Nanobody swaps against a bacterial thioesterase

Target, a bacterial thioesterase: MFDDAAYHMLYSVFGWTGSSDNENRIAWADVQHTIDYKAEVSAGDILEIEAKLTKIGNKSITIYYEMKNIGNNEVAATLQVISVLFDLQTRESVVISEDLKDLASKHFR

Starting nanobody (both chains are numbered sequentially, with no antibody scheme): QVQLVESGGGLVQPGRSLRLSCAASGYTLSNSLIAWYRQAPGKQRELVASIFFGFSTYYADSVKGRFTISRDNGKNTVYLQMNSLKPEDTAVYYCNVALINYWGQGTQVTVSS

Modelled complex:
Amino acid sequence: MFDDAAYHMLYSVFGWTGSSDNENRIAWADVQHTIDYKAEVSAGDILEIEAKLTKIGNKSITIYYEMKNIGNNEVAATLQVISVLFDLQTRESVVISEDLKDLASKHFR
Amino acid sequence: QVQLVESGGGLVQPGRSLRLSCAASGYTLSNSLIAWYRQAPGKQRELVASIFFGFSTYYADSVKGRFTISRDNGKNTVYLQMNSLKPEDTAVYYCNVALINYWGQGTQVTVSS
Repeated sequence: MFDDAAYHMLYSVFGWTGSSDNENRIAWADVQHTIDYKAEVSAGDILEIEAKLTKIGNKSITIYYEMKNIGNNEVAATLQVISVLFDLQTRESVVISEDLKDLASKHFR
Repeated sequence: QVQLVESGGGLVQPGRSLRLSCAASGYTLSNSLIAWYRQAPGKQRELVASIFFGFSTYYADSVKGRFTISRDNGKNTVYLQMNSLKPEDTAVYYCNVALINYWGQGTQVTVSS
């Protein structure tokens, strides 16, 4: 039994993060997805996805996504993504520079 | 060969609006950290606004509520909508792709009565 919210969450997030990096040498590579199903979603429900940066590591970031059903203001699903900064040519992880960490930290809360 | 082209600058009166564009080629801006900086004569370059991926925005205190950063992935372009412009907003505005530390040539904004 597949939750319609889960498919919508993954499809929306993958459309955000996955296909756009195929031209870039330095890019984020997802290494972990954790999804939690909170509520059922019915056909015709309008969903809004909010995202926030929750952690900056030495070579990684963690982004937390929350899908909310606008009609009842309930969280339908959550997704945590851990991504590593990666050089796609050498196939090695890259340390996030201090300048990049400083800029990204503005996006914490 | 990455190119960033800023446009939309100009001379405007205080209180007016401008929309800056940063169009990229050779680099896909989605899933990236893109920032607008500005540099006034005799001052250090300062962060104005940044957009993380397509969901998180940051604004310097001096521009909050007046400026809006946004992105159009279909056009591979980041925008800075600047409303209620003040003389202290006069500067060259630069677009920066943080992951590769790449800068455009800048666009001049002058706010003067």

All structures and binding effects here are computed rather than measured, so they may be mistaken.

Mutant 1. N31S with Y58D is predicted to destabilize the complex relative to the starting nanobody, which stays the template, the best design so far. In CDR1, Asn31 grazes target Trp16, Thr17, Gly18 and Trp28, while Ser31 grazes only Trp28. In CDR2, Tyr58 rests on target Lys106 and His107, but Asp58 keeps only the lysine. Both side chains shrink, and the lost coverage may outweigh any charge attraction.

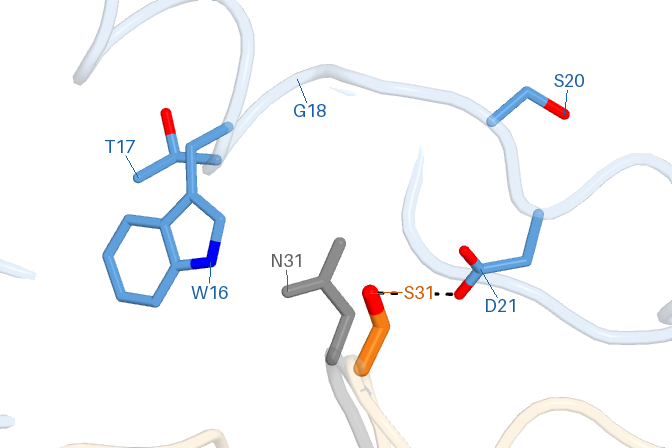
N31S near target Trp16, Thr17 and Gly18, with the old side chain gray, the new one orange and target residues blue. Each close-up shows one of several predicted models, with close polar atoms joined by dashes; the description keeps to bonds found in a majority of the models.

Mutant 2. Y27E and S50K are predicted to destabilize the complex severely. In the template, Tyr27 lies against target Asn24 and Ser50 hydrogen-bonds to target His107. The mutant cannot be placed reliably, so its contacts are unknown. A long, charged lysine may be hard to bury against the target helix, though losing the tyrosine ring could also matter.

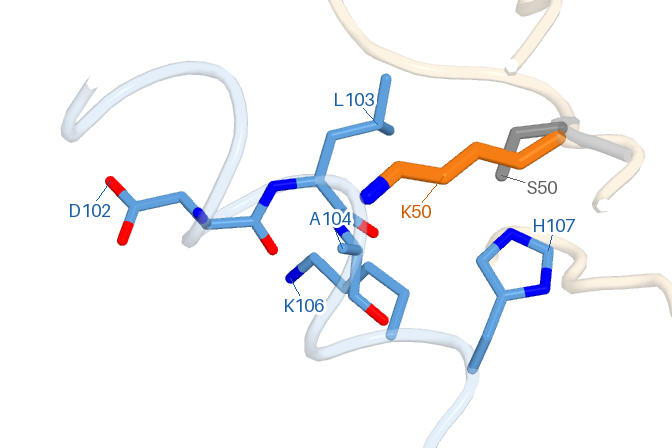
S50K laid onto the template's pose, beside target Leu103, Lys106 and His107.

Mutant 3. For S50H plus I51H, the prediction is a much less stable complex, with no trustworthy pose. Ser50 gives up its hydroxyl bond to target His107, which Ile51 only brushes. Two polar rings might crowd this spot, or replacing Ile51 might disturb the base of CDR2.

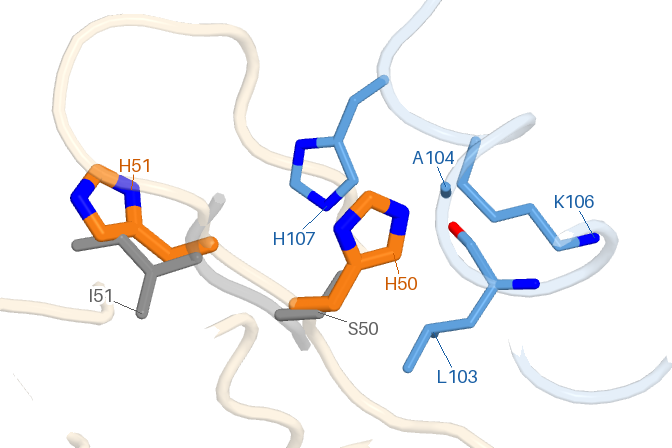
S50H and I51H laid onto the template's pose, near target Leu103, Ala104 and His107.

Mutant 4. F52M, T57H and L99W together are predicted to destabilize the complex. Phe52 sits against target Leu53, Ile61, Ile63 and His107. Met52 picks up Ala104 but leaves both isoleucines. His57, like Thr57, hardly meets target His107. In CDR3, Trp99 keeps the leucine's contacts with target Trp28 and Leu100 but loses Leu85. Thinner packing on the target's hydrophobic strands is a plausible cause.

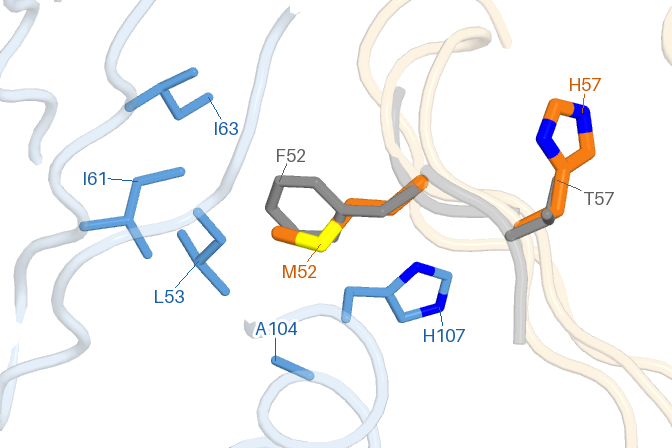
F52M and T57H with target Leu53, Ile61, Ile63, Ala104 and His107.

Mutant 5. Pairing Y58E with L99W also lowers the predicted stability. Glu58 still touches target Lys106 and His107, as the tyrosine does. Trp99 again misses target Leu85, and binder Phe52 slips off target Ile61. Tryptophan may be too bulky at 99, although it is not tested alone.

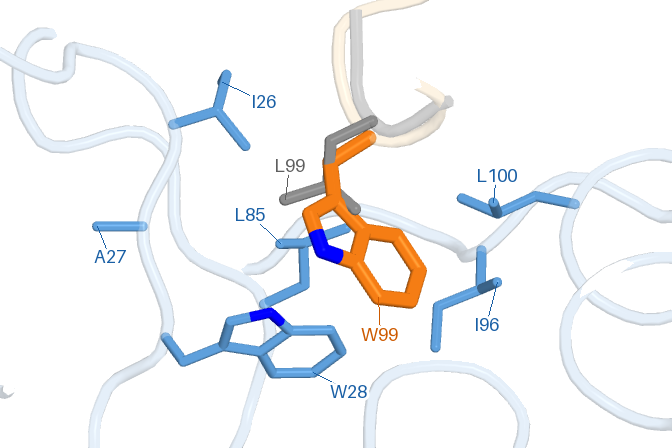
L99W among target Ile26, Trp28, Leu85 and Leu100.

Mutant 6. S32G, F55L and T57P are predicted to stabilize the complex, and this mutant becomes the template. Leu55 keeps the phenylalanine's contacts with target Ala51, Lys52 and Ile63 and adds Leu53 and His107. Neither serine nor glycine at 32 has a lasting contact, and position 57 still only skims target His107, so these swaps may act through loop shape. Binder Asn31 now touches target Asn22 and Trp28, hydrogen-bonding to the latter's backbone. In exchange, binder Ser56 lets go of target His107, and binder Phe52 of target Leu53. Leucine may fit the strand surface better, but the three swaps share the credit.

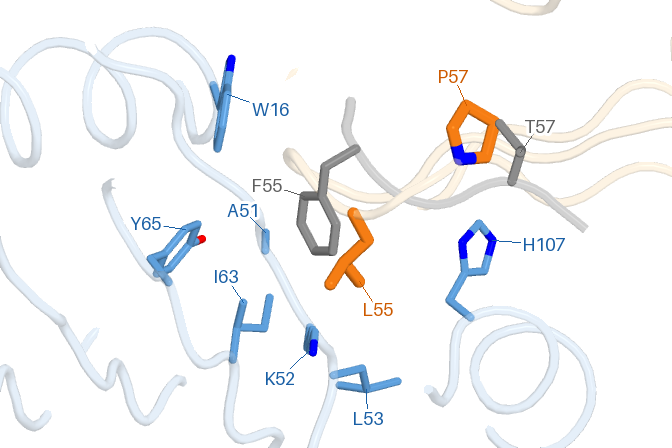
F55L and T57P with target Ala51, Lys52, Leu53, Ile63 and His107.

Mutant 7. With S50L and G54N, the complex is predicted to be more stable, and both swaps are carried forward. Leu50 trades the serine's hydrogen bond for packing against target His107 and Phe108, rings that should suit a nonpolar neighbor. Gly54 only grazes target Trp16 and Ala51, whereas Asn54 lies against target Tyr65 and hydrogen-bonds to it. Binder Leu47, Phe52 and Phe53 gain contacts with target His107, Phe108 and Ser83, respectively. Binder Asn31 loses its recent contacts, which suggests they are dispensable.

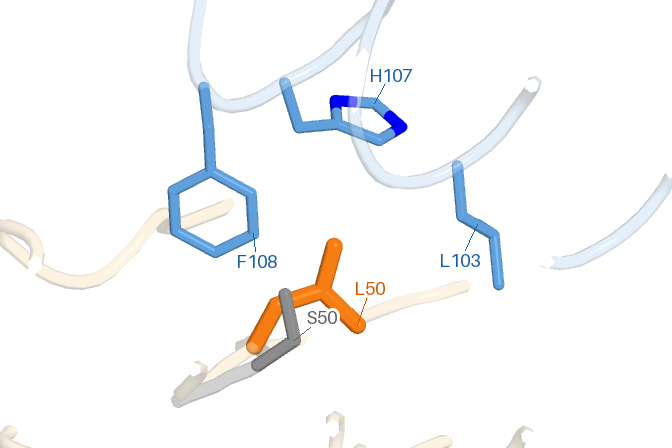
S50L beside target Leu103, His107 and Phe108.

Mutant 8. F52W with S56Y leaves the predicted stability about the same, so the template is kept. Trp52 retains the phenylalanine's contacts with target Trp28, Ile61, Ala104 and Phe108 and adds Leu53 and Leu100. Tyr56, like Ser56, makes only glancing contact, and binder Phe53 loses target Ser83. The pocket seems to accept a larger ring, without a net gain in this pairing.

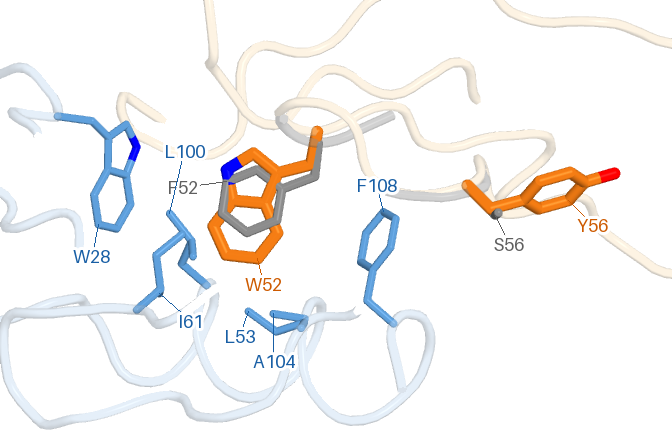
F52W among target Trp28, Leu53, Ile61, Leu100, Ala104 and Phe108.

Mutant 9. L50S and L55Y are predicted to destabilize the complex greatly, and no dependable pose emerges. The swaps remove Leu50 from target His107 and Phe108, and Leu55 from target Ala51, Lys52, Leu53, Ile63 and Phe108. Earlier templates tolerate Ser50, so the trouble may lie in the larger, more polar Tyr55, or in losing both leucines around target Phe108 at once.

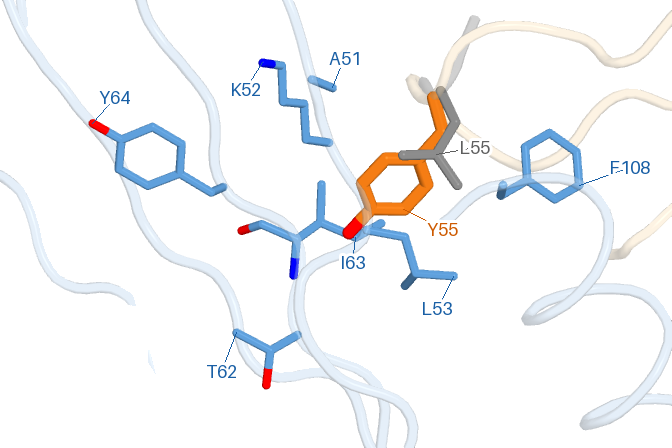
L55Y laid onto the template's pose, near target Ala51, Leu53, Ile63 and Phe108.

Mutant 10. A large predicted destabilization follows from L33Q, L55F and S56N, again without a credible pose. In the template, Leu33 meets target Leu100 and Leu103, a greasy patch that probably disfavors glutamine. Ser56 contributes little contact. Phe55 is accommodated in the starting nanobody, so any harm from restoring it would depend on the other changes.

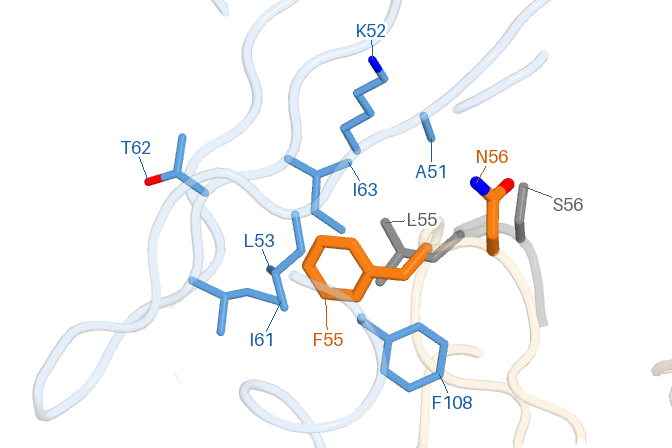
L55F and S56N laid onto the template's pose, near target Ala51, Leu53, Ile63 and Phe108.

Mutant 11. F53G plus L99D is predicted to destabilize the complex heavily, leaving its arrangement uncertain. Glycine removes the ring that covers target Trp28, Ile61, Ile63 and Ser83, probably opening a cavity. Aspartate puts a charge on a short side chain where Leu99 touches target Ile26, Leu85 and Leu100. Either swap could be responsible.

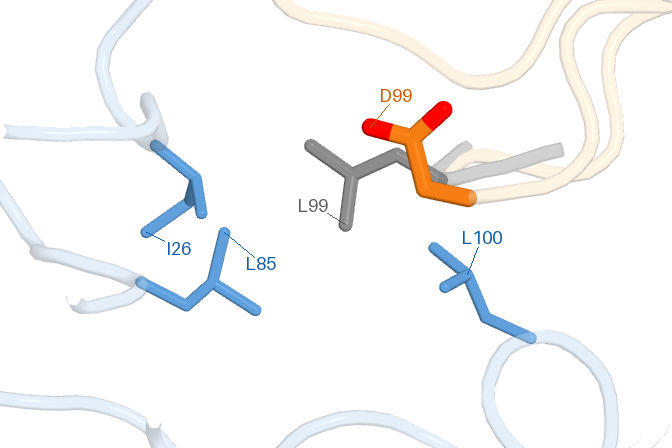
L99D laid onto the template's pose, beside target Ile26, Leu85 and Leu100.

Mutant 12. Y27W and L33V give a complex predicted to be less stable. Trp27 stays on target Asn24 and adds Ile26, but lacks the backbone hydrogen bond that Tyr27 makes to target Glu23. The shorter Val33 reaches target Leu100 but no longer Leu103. Binder Phe52 shifts from target Trp28 and Ile61 to Leu53, and binder Phe53 leaves target Ser83. A new contact between binder Tyr58 and target Phe108 apparently does not make up for this.

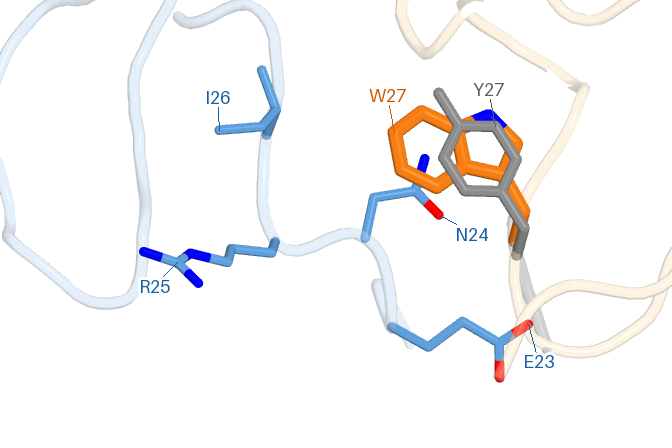
Y27W beside target Glu23, Asn24, Arg25 and Ile26.

Mutant 13. N31L with L99V is predicted to destabilize the complex. Leu31 touches target Thr17, where Asn31 has no steady partner. Val99 keeps target Leu85 and Leu100 but falls short of Ile26. Binder Asn54 gains a hydrogen bond to the backbone of target Val13, and binder Ala98 meets target Leu100, while binder Tyr27 loses its bond to target Glu23. These mixed changes do not clearly explain the drop.

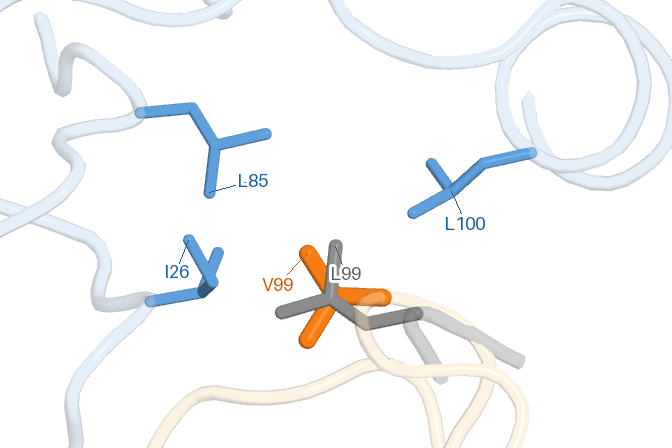
L99V with target Ile26, Leu85 and Leu100.

Mutant 14. T28Y and L99E are predicted to stabilize the complex, making this the new template. Tyr28 preserves the threonine's backbone hydrogen bond to target Asn24 and spreads over target Ser20, Glu23 and Asn24. Glu99 gives up target Ile26 and Leu85 but keeps Leu100, and it both touches and hydrogen-bonds to target Trp28. Glutamate may have the reach for a polar partner that aspartate lacks, though neither is tested alone. Binder Ile100 takes over target Ile26, and binder Ala98 meets target Leu100. Binder Tyr27 exchanges its bond to target Glu23 for one to the Ile26 backbone, and binder Phe52 leaves target Ala104.

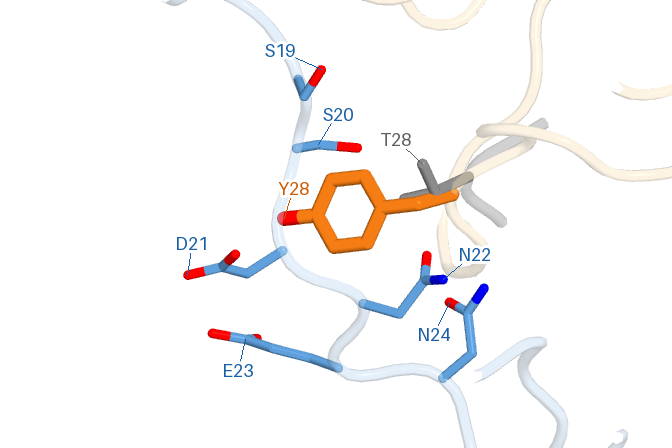
T28Y along the target loop from Ser19 to Asn24.

Mutant 15. Predicted stability falls sharply with S30T, F52S and F53Y, and the mutant has no reliable pose. Ser30 merely brushes target Ser20, so the other swaps are likelier causes. Ser52 removes the ring lying against target Trp28, Ile61 and Phe108. Tyr53 adds a hydroxyl to the ring that sits among target Trp28, Ile61, Ile63 and Ser83, where it may be hard to bury.

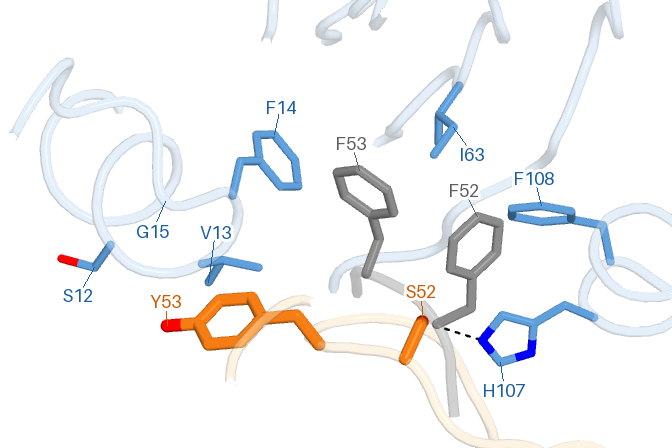
F53Y and F52S laid onto the template's pose, near target Val13, Ile63, His107 and Phe108.

Mutant 16. Y28F with S30N has little predicted effect on stability, and the template stays. Phe28 keeps its packing and backbone bond with target Asn24, exchanging Ser20 and Glu23 for Asn22. Position 30 remains marginal, now grazing target Asn22 and Asn24 instead of Ser20. The tyrosine hydroxyl appears unnecessary.

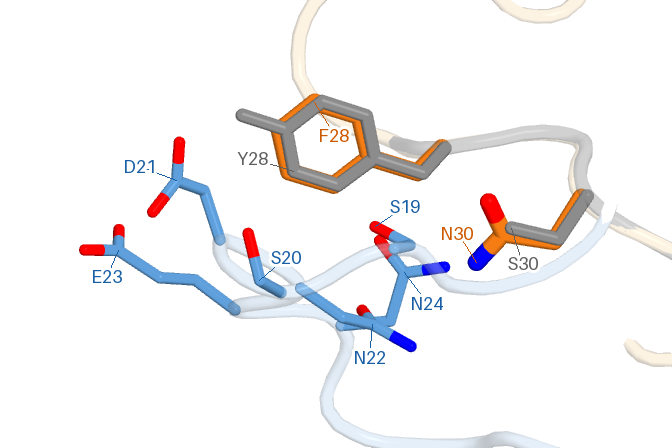
Y28F and S30N beside target Ser20, Asn22, Glu23 and Asn24.

The best design is mutant 14, which carries T28Y, S32G, S50L, G54N, F55L, T57P and L99E. Its interface is modelled confidently, and the complex is predicted to be far more stable than at the start.

Final nanobody: QVQLVESGGGLVQPGRSLRLSCAASGYYLSNGLIAWYRQAPGKQRELVALIFFNLSPYYADSVKGRFTISRDNGKNTVYLQMNSLKPEDTAVYYCNVAEINYWGQGTQVTVSS

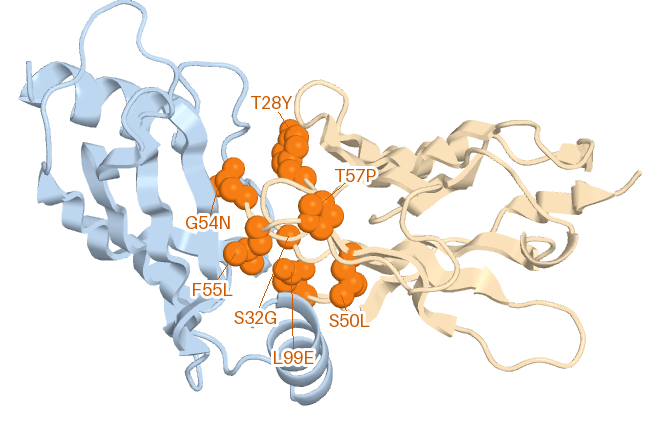
The whole final complex, with the target pale blue, the binder pale orange and side chains that differ from the start as orange spheres.

Against this target, the predictions favor a hydrophobic center. Binder positions 52 and 53 suit nonpolar rings over target Trp28, Ile61 and Ile63, with tryptophan tolerated at 52. Leucines at binder 33, 50 and 55 cover the target's Leu100–Phe108 helix and the neighboring strands, with binder Leu47 and Tyr58 flanking target His107. Polar groups are favored where they find partners: binder Asn54 with target Tyr65, and binder Glu99 with target Trp28. Tyrosine at binder 27 and an aromatic ring at 28 suit the target loop around Asn24.

The predictions disfavor designs with lysine or histidine at binder 50, small side chains at 52 or 53, tyrosine at 53 or 55, glutamine or valine at 33, acids at 58, or tryptophan, valine or aspartate at 99. Every mutant combines swaps, so each of these preferences is an inference.